Biochemist: The target is serine--tRNA ligase, possibly just one domain of it: MVLCEPEDSMEWYNKMWQYTVEFFRSLDIPVRTLECCSGDLADLKVKSCDVEAWSPRQKKYFEVGSCSTLGDAQARRLGIRAKGVNGNYYVHTLNNTVLATPRGLIAFLENNVQADGSIKIPQALRMYMGGKELICPTQK

The starting minibinder is: GYEELMSMSDEEFLEYFREMLRGVDLAEIAARFFYDKMMELVEEMRGRGVRPRMIQIVERIDPEEQSVNITIIIEREN

Predicted complex (target, then binder):
């Protein structure tokens, strides 16, 4: 959940879902985004985006993460206001589920398993795994 | 073989890889990736003259919800 100034919240929202997409794509996982277009013109600061990953096993996309901005709705319910030159205003909050495990783990495995049963470690992850390039089968 | 792996249920698929993934913490890796990205964004915004009053980045790996969540709280000075 992110509390921020109203003018900043859309930039943070856009970056958060873009980083989520970037994370999955760096793992060689095909993803798509689905924006919720609920009637928020009267509340222009409420947006939601689901991130879905491709499953070669099921030949479909399934949800692995989400990002949303609540606008000032949560601040209004909680009474969180800031003082400004022109009076009080509500700050914005953002919520981000970066990875829904085990679904994200399944998406990684499905898209990186090789014919011999090993798991390819994408380049982007190797710095976090001591430079390892492959996870070998434990039972041969 | 590969065909058998592709026909497994989610539960069977995860169980098949359980031992191979011992010591691999994708949730921790994801949390680290996002922390690094969020800190880059904070520094970029500060370089543009945005002076937040308070920035809190809270990473939570939640085994009960089976999720990695990031909460960022930003207030501007003045």

Structural biologist: All the structures and binding changes here are computational predictions, unconfirmed by measurement.

Biochemist: With L14M+L41V, would the binder hold the target more firmly?

Structural biologist: No, about as firmly as before, by prediction. In the binder's second helix, M14 keeps target L105 and I106 and trades P102 for L109. In its third, V41 keeps target W12 and trades K15 for Y19. These hydrophobic swaps seem merely to redistribute the packing, and neither is kept.

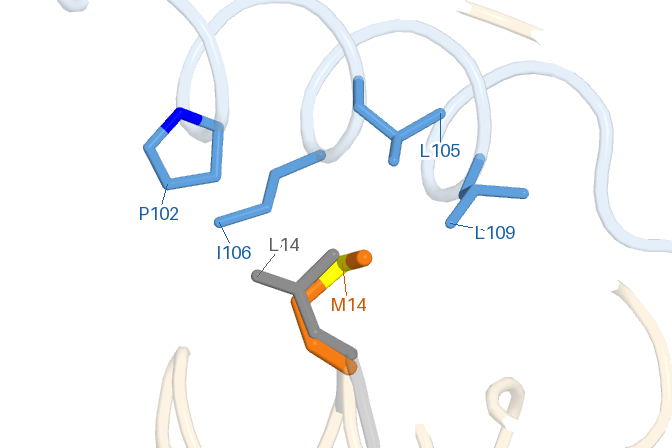
L14M beside target P102, L105, I106 and L109, with the old side chain gray, the new one orange and target residues blue. These views use one predicted model apiece and draw its polar contacts as dashes; only those that persist from model to model count as bonds in the text.

Biochemist: Is binding lower or higher after V24I+Y35R?

Structural biologist: Higher in the model, so this variant becomes the current lead. Binder loop residue 24 moves from target M129 to I135, and its extra carbon may suit that hydrophobic patch. Helical position 35 has no lasting target contact as either residue. I can't separate the two mutations' contributions.

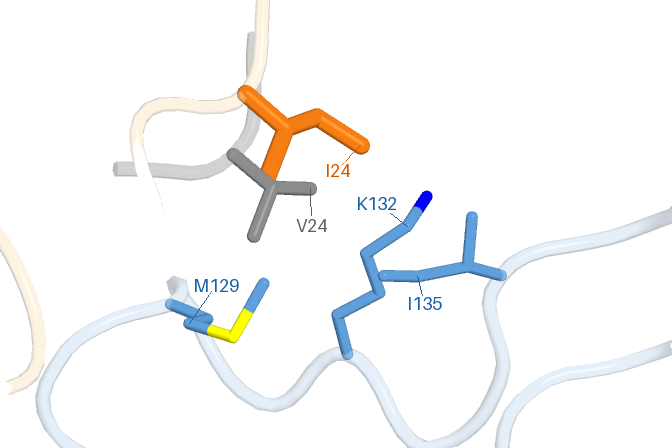
V24I with target M129, K132 and I135.

Biochemist: Does F34W+L41I strengthen, weaken or preserve binding?

Structural biologist: Preserves it, by this estimate, and the current lead stands. In the third helix, W34 gives up target T20 and V98 but reaches L94 and Y19, adding a backbone hydrogen bond. I41 loses target W12 and M16. Gains and losses may cancel.

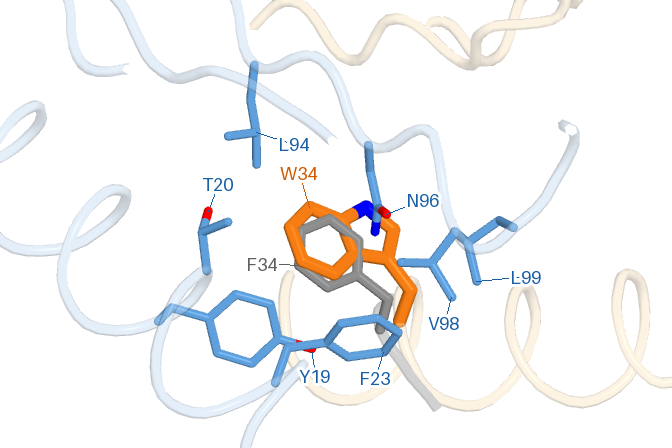
F34W among target Y19, T20, F23, L94, N96, V98 and L99.

Biochemist: What does Q66R do to affinity?

Structural biologist: Raises it, as modelled, and R66 joins the current lead. This residue in the binder's second strand still rests against target T101 and now makes a backbone hydrogen bond to it. No salt bridge appears, so better seating of the strand is a likelier explanation than charge.

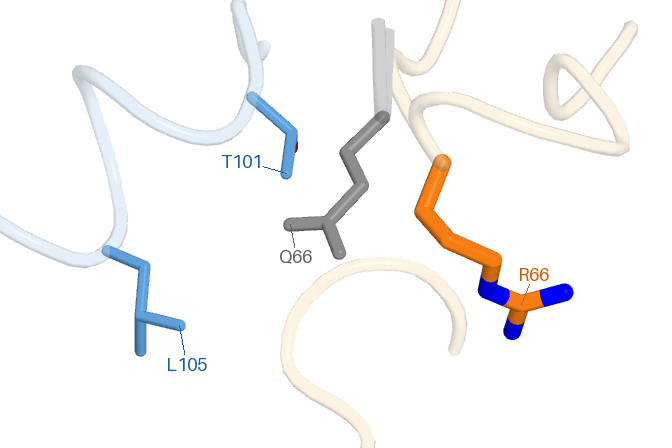
Q66R near target T101 and L105.

Biochemist: Would I24F give a firmer hold?

Structural biologist: No, a looser one is predicted, so I24 stays. The ring keeps target M129 and I135 and adds L105, F108 and L125, while binder M38 and I57 lose target W12. Perhaps bulk in this loop disturbs packing elsewhere. Touching more residues needn't mean fitting better.

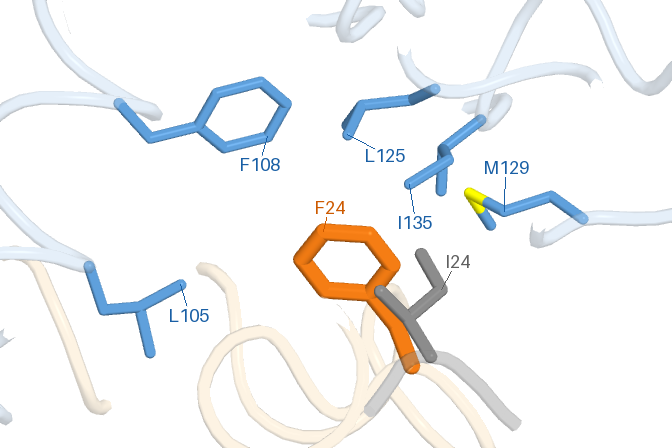
I24F with target L105, F108, L125, M129 and I135.

Biochemist: Is binding lower or higher with F13I?

Structural biologist: Lower, by prediction, and it is dropped. From the second helix, F13 spans target R57, L109 and E110, whereas isoleucine reaches only R57. The broad ring apparently covers a surface that a shorter, branched side chain cannot.

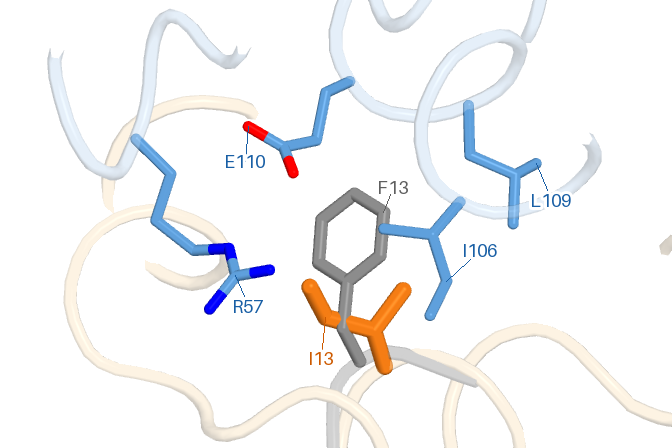
F13I with target R57, I106, L109 and E110.

Biochemist: What's your estimate for D10Q?

Structural biologist: I'd expect it to weaken binding, so D10 stays. Also in the second helix, this aspartate forms a salt bridge with target R57. Neutral glutamine keeps the contact with target I106 but loses the charge pair, which is the probable cost.

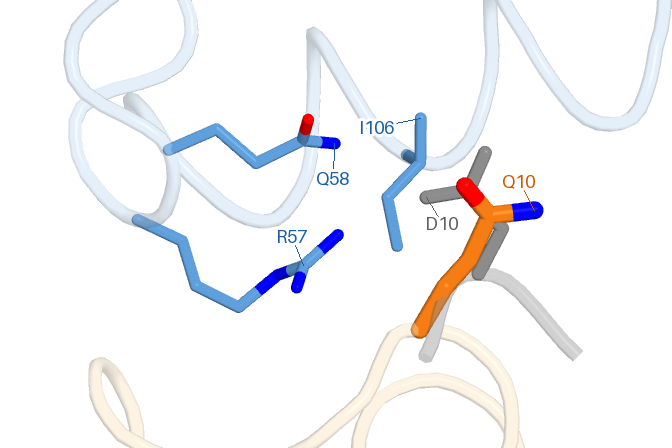
D10Q near target R57, Q58 and I106.

Biochemist: What does R32K+R76E do to affinity?

Structural biologist: Reduces it in the model, and the pair is dropped. In the third helix, K32 lies against target Y128 as arginine does. In the second strand, E76 replaces a salt bridge to target D8 with neighboring negative charges, though it gains a backbone hydrogen bond to target Y90. Repulsion is plausible, but this variant doesn't isolate it.

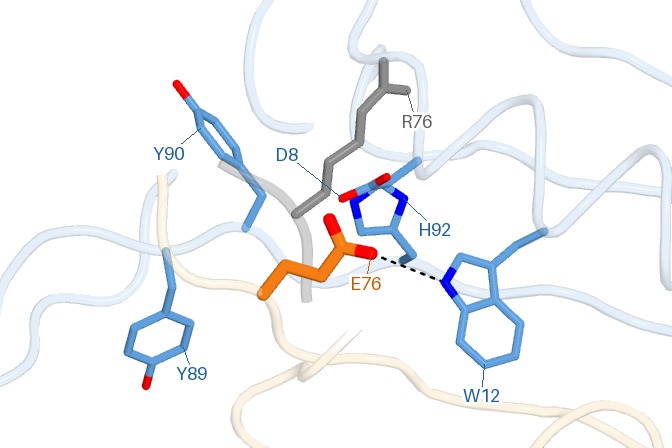
R76E near target D8, Y90 and H92, with the old binder laid onto the new pose.

Biochemist: Would the binder grip more firmly with M20R+I70F?

Structural biologist: No, the predicted grip is about the same, so neither is kept. In the second helix, R20 retains target I135 and P137 but loses C136. In the second strand, F70 loses target M16 but keeps V98 and its backbone pairing with N96, which needs no particular side chain.

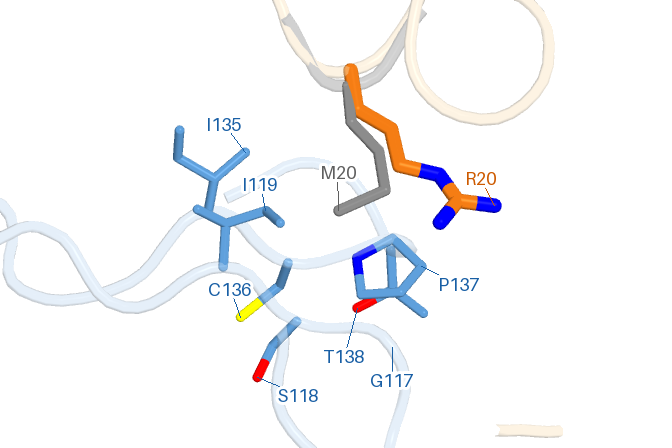
M20R beside target I135, C136, P137 and T138.

Biochemist: Is binding lower or higher with R76E alone?

Structural biologist: Neither; it's computed to be essentially the same, and R76 stays. The salt bridge to target D8 again gives way to like charges, but E76 touches target C4 and pairs with Y90's backbone, while binder E44 gains a salt bridge to target K15. These may compensate. Charge reversal alone doesn't explain the earlier decline.

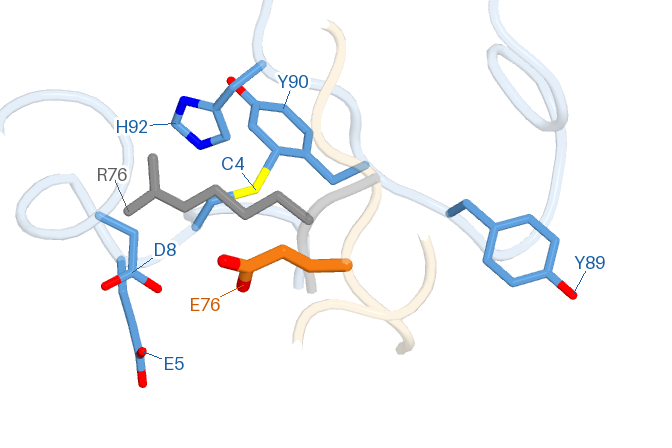
R76E with target C4, D8, Y90 and H92.

Biochemist: Does F34Y+R76E strengthen, weaken or preserve binding?

Structural biologist: Weakens it, by this estimate, so it isn't adopted. Y34 adds hydrogen bonds to target Y19 and T20 but loses M16, and E76 only grazes the target. Since R76E alone is neutral, I suspect the hydroxyl is costly to bury in this largely hydrophobic site, although the mutations may interact.

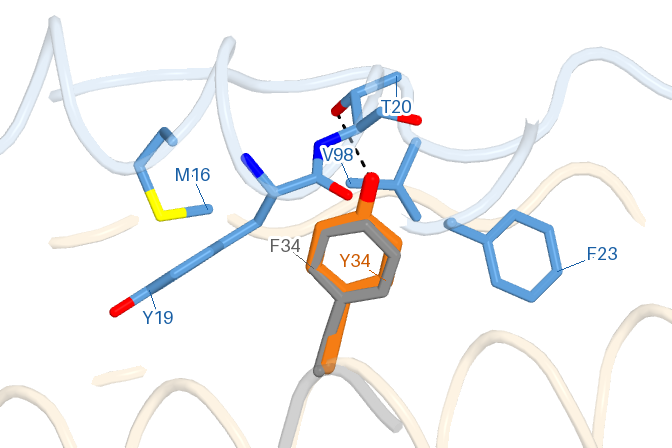
F34Y among target M16, Y19, T20, F23 and V98.

Biochemist: What does M20R+R32K do to affinity?

Structural biologist: Leaves it about level in the model, and the current lead stands. R20 exchanges some hydrophobic packing for hydrogen bonds to the backbone of target G117 and C136. K32 still meets target Y128. So K32 and E76 are each tolerated in another setting, and the contacts don't explain their decline together.

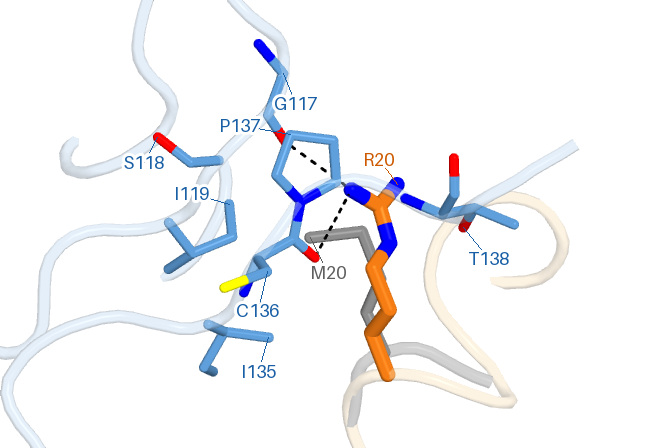
M20R near target G117, C136, P137 and T138.

Biochemist: Would R66H+I70Y make the binder hold more firmly?

Structural biologist: Yes, more firmly, by prediction, and this becomes the current lead. H66 pairs backbone to backbone with both target A100 and T101. Y70 loses target V98 but keeps M16 and the pairing with N96, and binder L26 settles against target F23, A100 and G104. Extended strand pairing may help, but neither mutation can take sole credit.

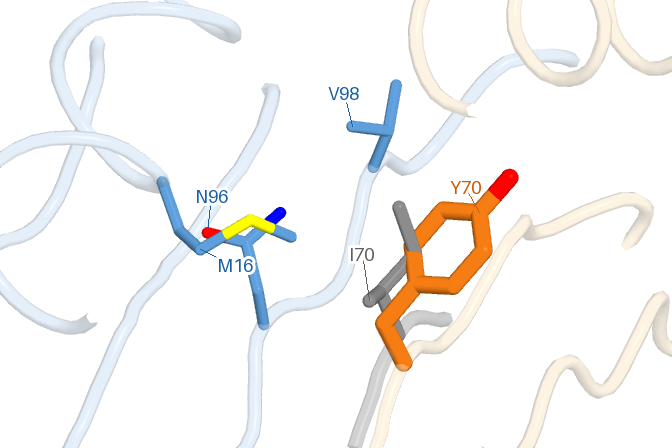
I70Y with target M16, N96 and V98.

Biochemist: Is binding now lower or higher with M20R alone?

Structural biologist: Neither, according to the model, so M20 stays. Arginine hydrogen-bonds to target G117, C136 and T138 while lying against I135 and P137. Those bonds may only repay the cost of taking a charged group out of water.

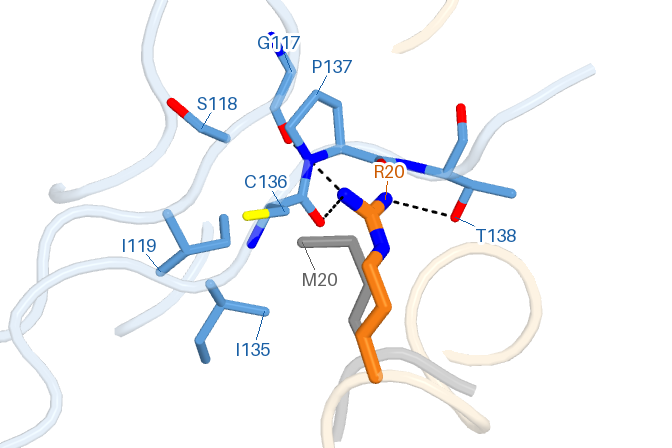
M20R with target G117, I135, C136, P137 and T138.

Biochemist: What's your estimate for A30Y+I74N?

Structural biologist: Weaker predicted binding, and both are dropped. In the third helix, A30 touches only target F23, while tyrosine also pushes in among F24, L27, V98 and their neighbors. In the second strand, I74 contacts target D8, S9 and W12 and pairs with H92; asparagine holds none of these. Crowding, the lost strand anchor or both could be responsible.

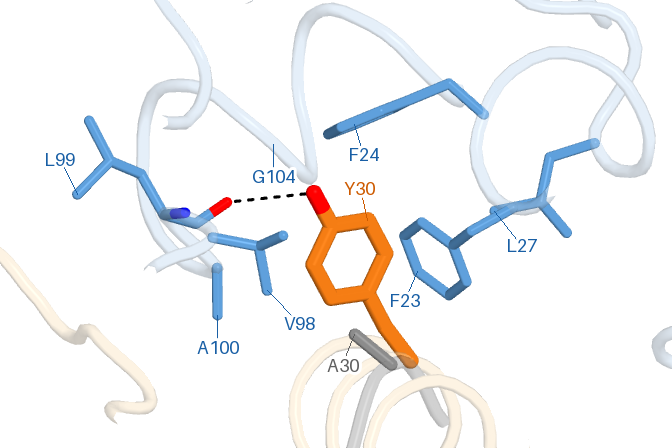
A30Y among target F23, F24, L27 and V98, with the old binder laid onto the new pose.

Biochemist: What does R53A+I72S do to affinity?

Structural biologist: Reduces it sharply in the model, and the binder shifts position, so neither is kept. In the first strand, A53 loses target Y89 and pairs with L3's backbone instead. I72 sits against target W12, M16 and L94, whereas serine just brushes M1. Losing that hydrophobic anchor is a likely cause, though R53A may contribute.

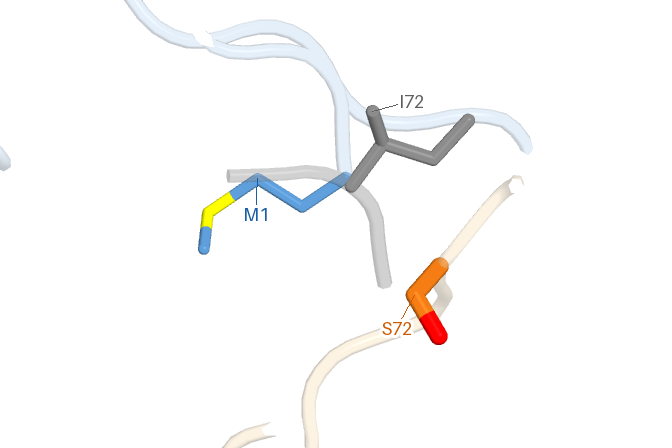
I72S with target M1, the old binder laid onto the new pose.

Biochemist: Which design comes out best overall?

Structural biologist: The one carrying V24I+Y35R+Q66H+I70Y relative to the start. It is predicted to bind far better than the starting design, with a confidently modelled interface: GYEELMSMSDEEFLEYFREMLRGIDLAEIAARFFRDKMMELVEEMRGRGVRPRMIQIVERIDPEEHSVNYTIIIEREN

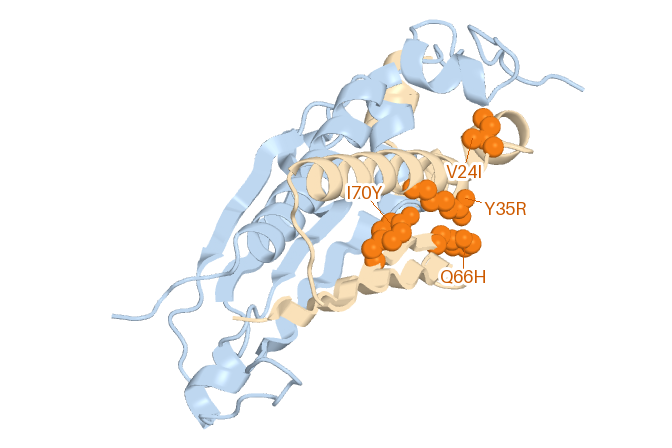
The whole final complex, target pale blue and binder pale orange, with side chains that differ from the start as orange spheres.

Biochemist: So what does this target want from a binder?

Structural biologist: The predictions favor a strand paired along the target's backbone, from binder H66 at target A100 and T101 to binder R76 at target Y90, with hydrophobic helix faces alongside. They favor keeping binder I72 and I74 against target W12, aromatic F13 over target L109 and E110, and acidic D10 opposite target R57. The best model also has binder F34 against target M16 and Y19, a medium-sized hydrophobe at 24, a small residue at 30 and tyrosine at 70, though that evidence comes largely from paired mutations.

Binder position 20 accepts methionine or arginine, and the salt bridge from 76 looks dispensable on its own. The predictions argue against phenylalanine at 24, isoleucine at 13 and losing the charge at 10. More tentatively, they discourage tyrosine at 30 or 34 and small polar residues at 72 or 74.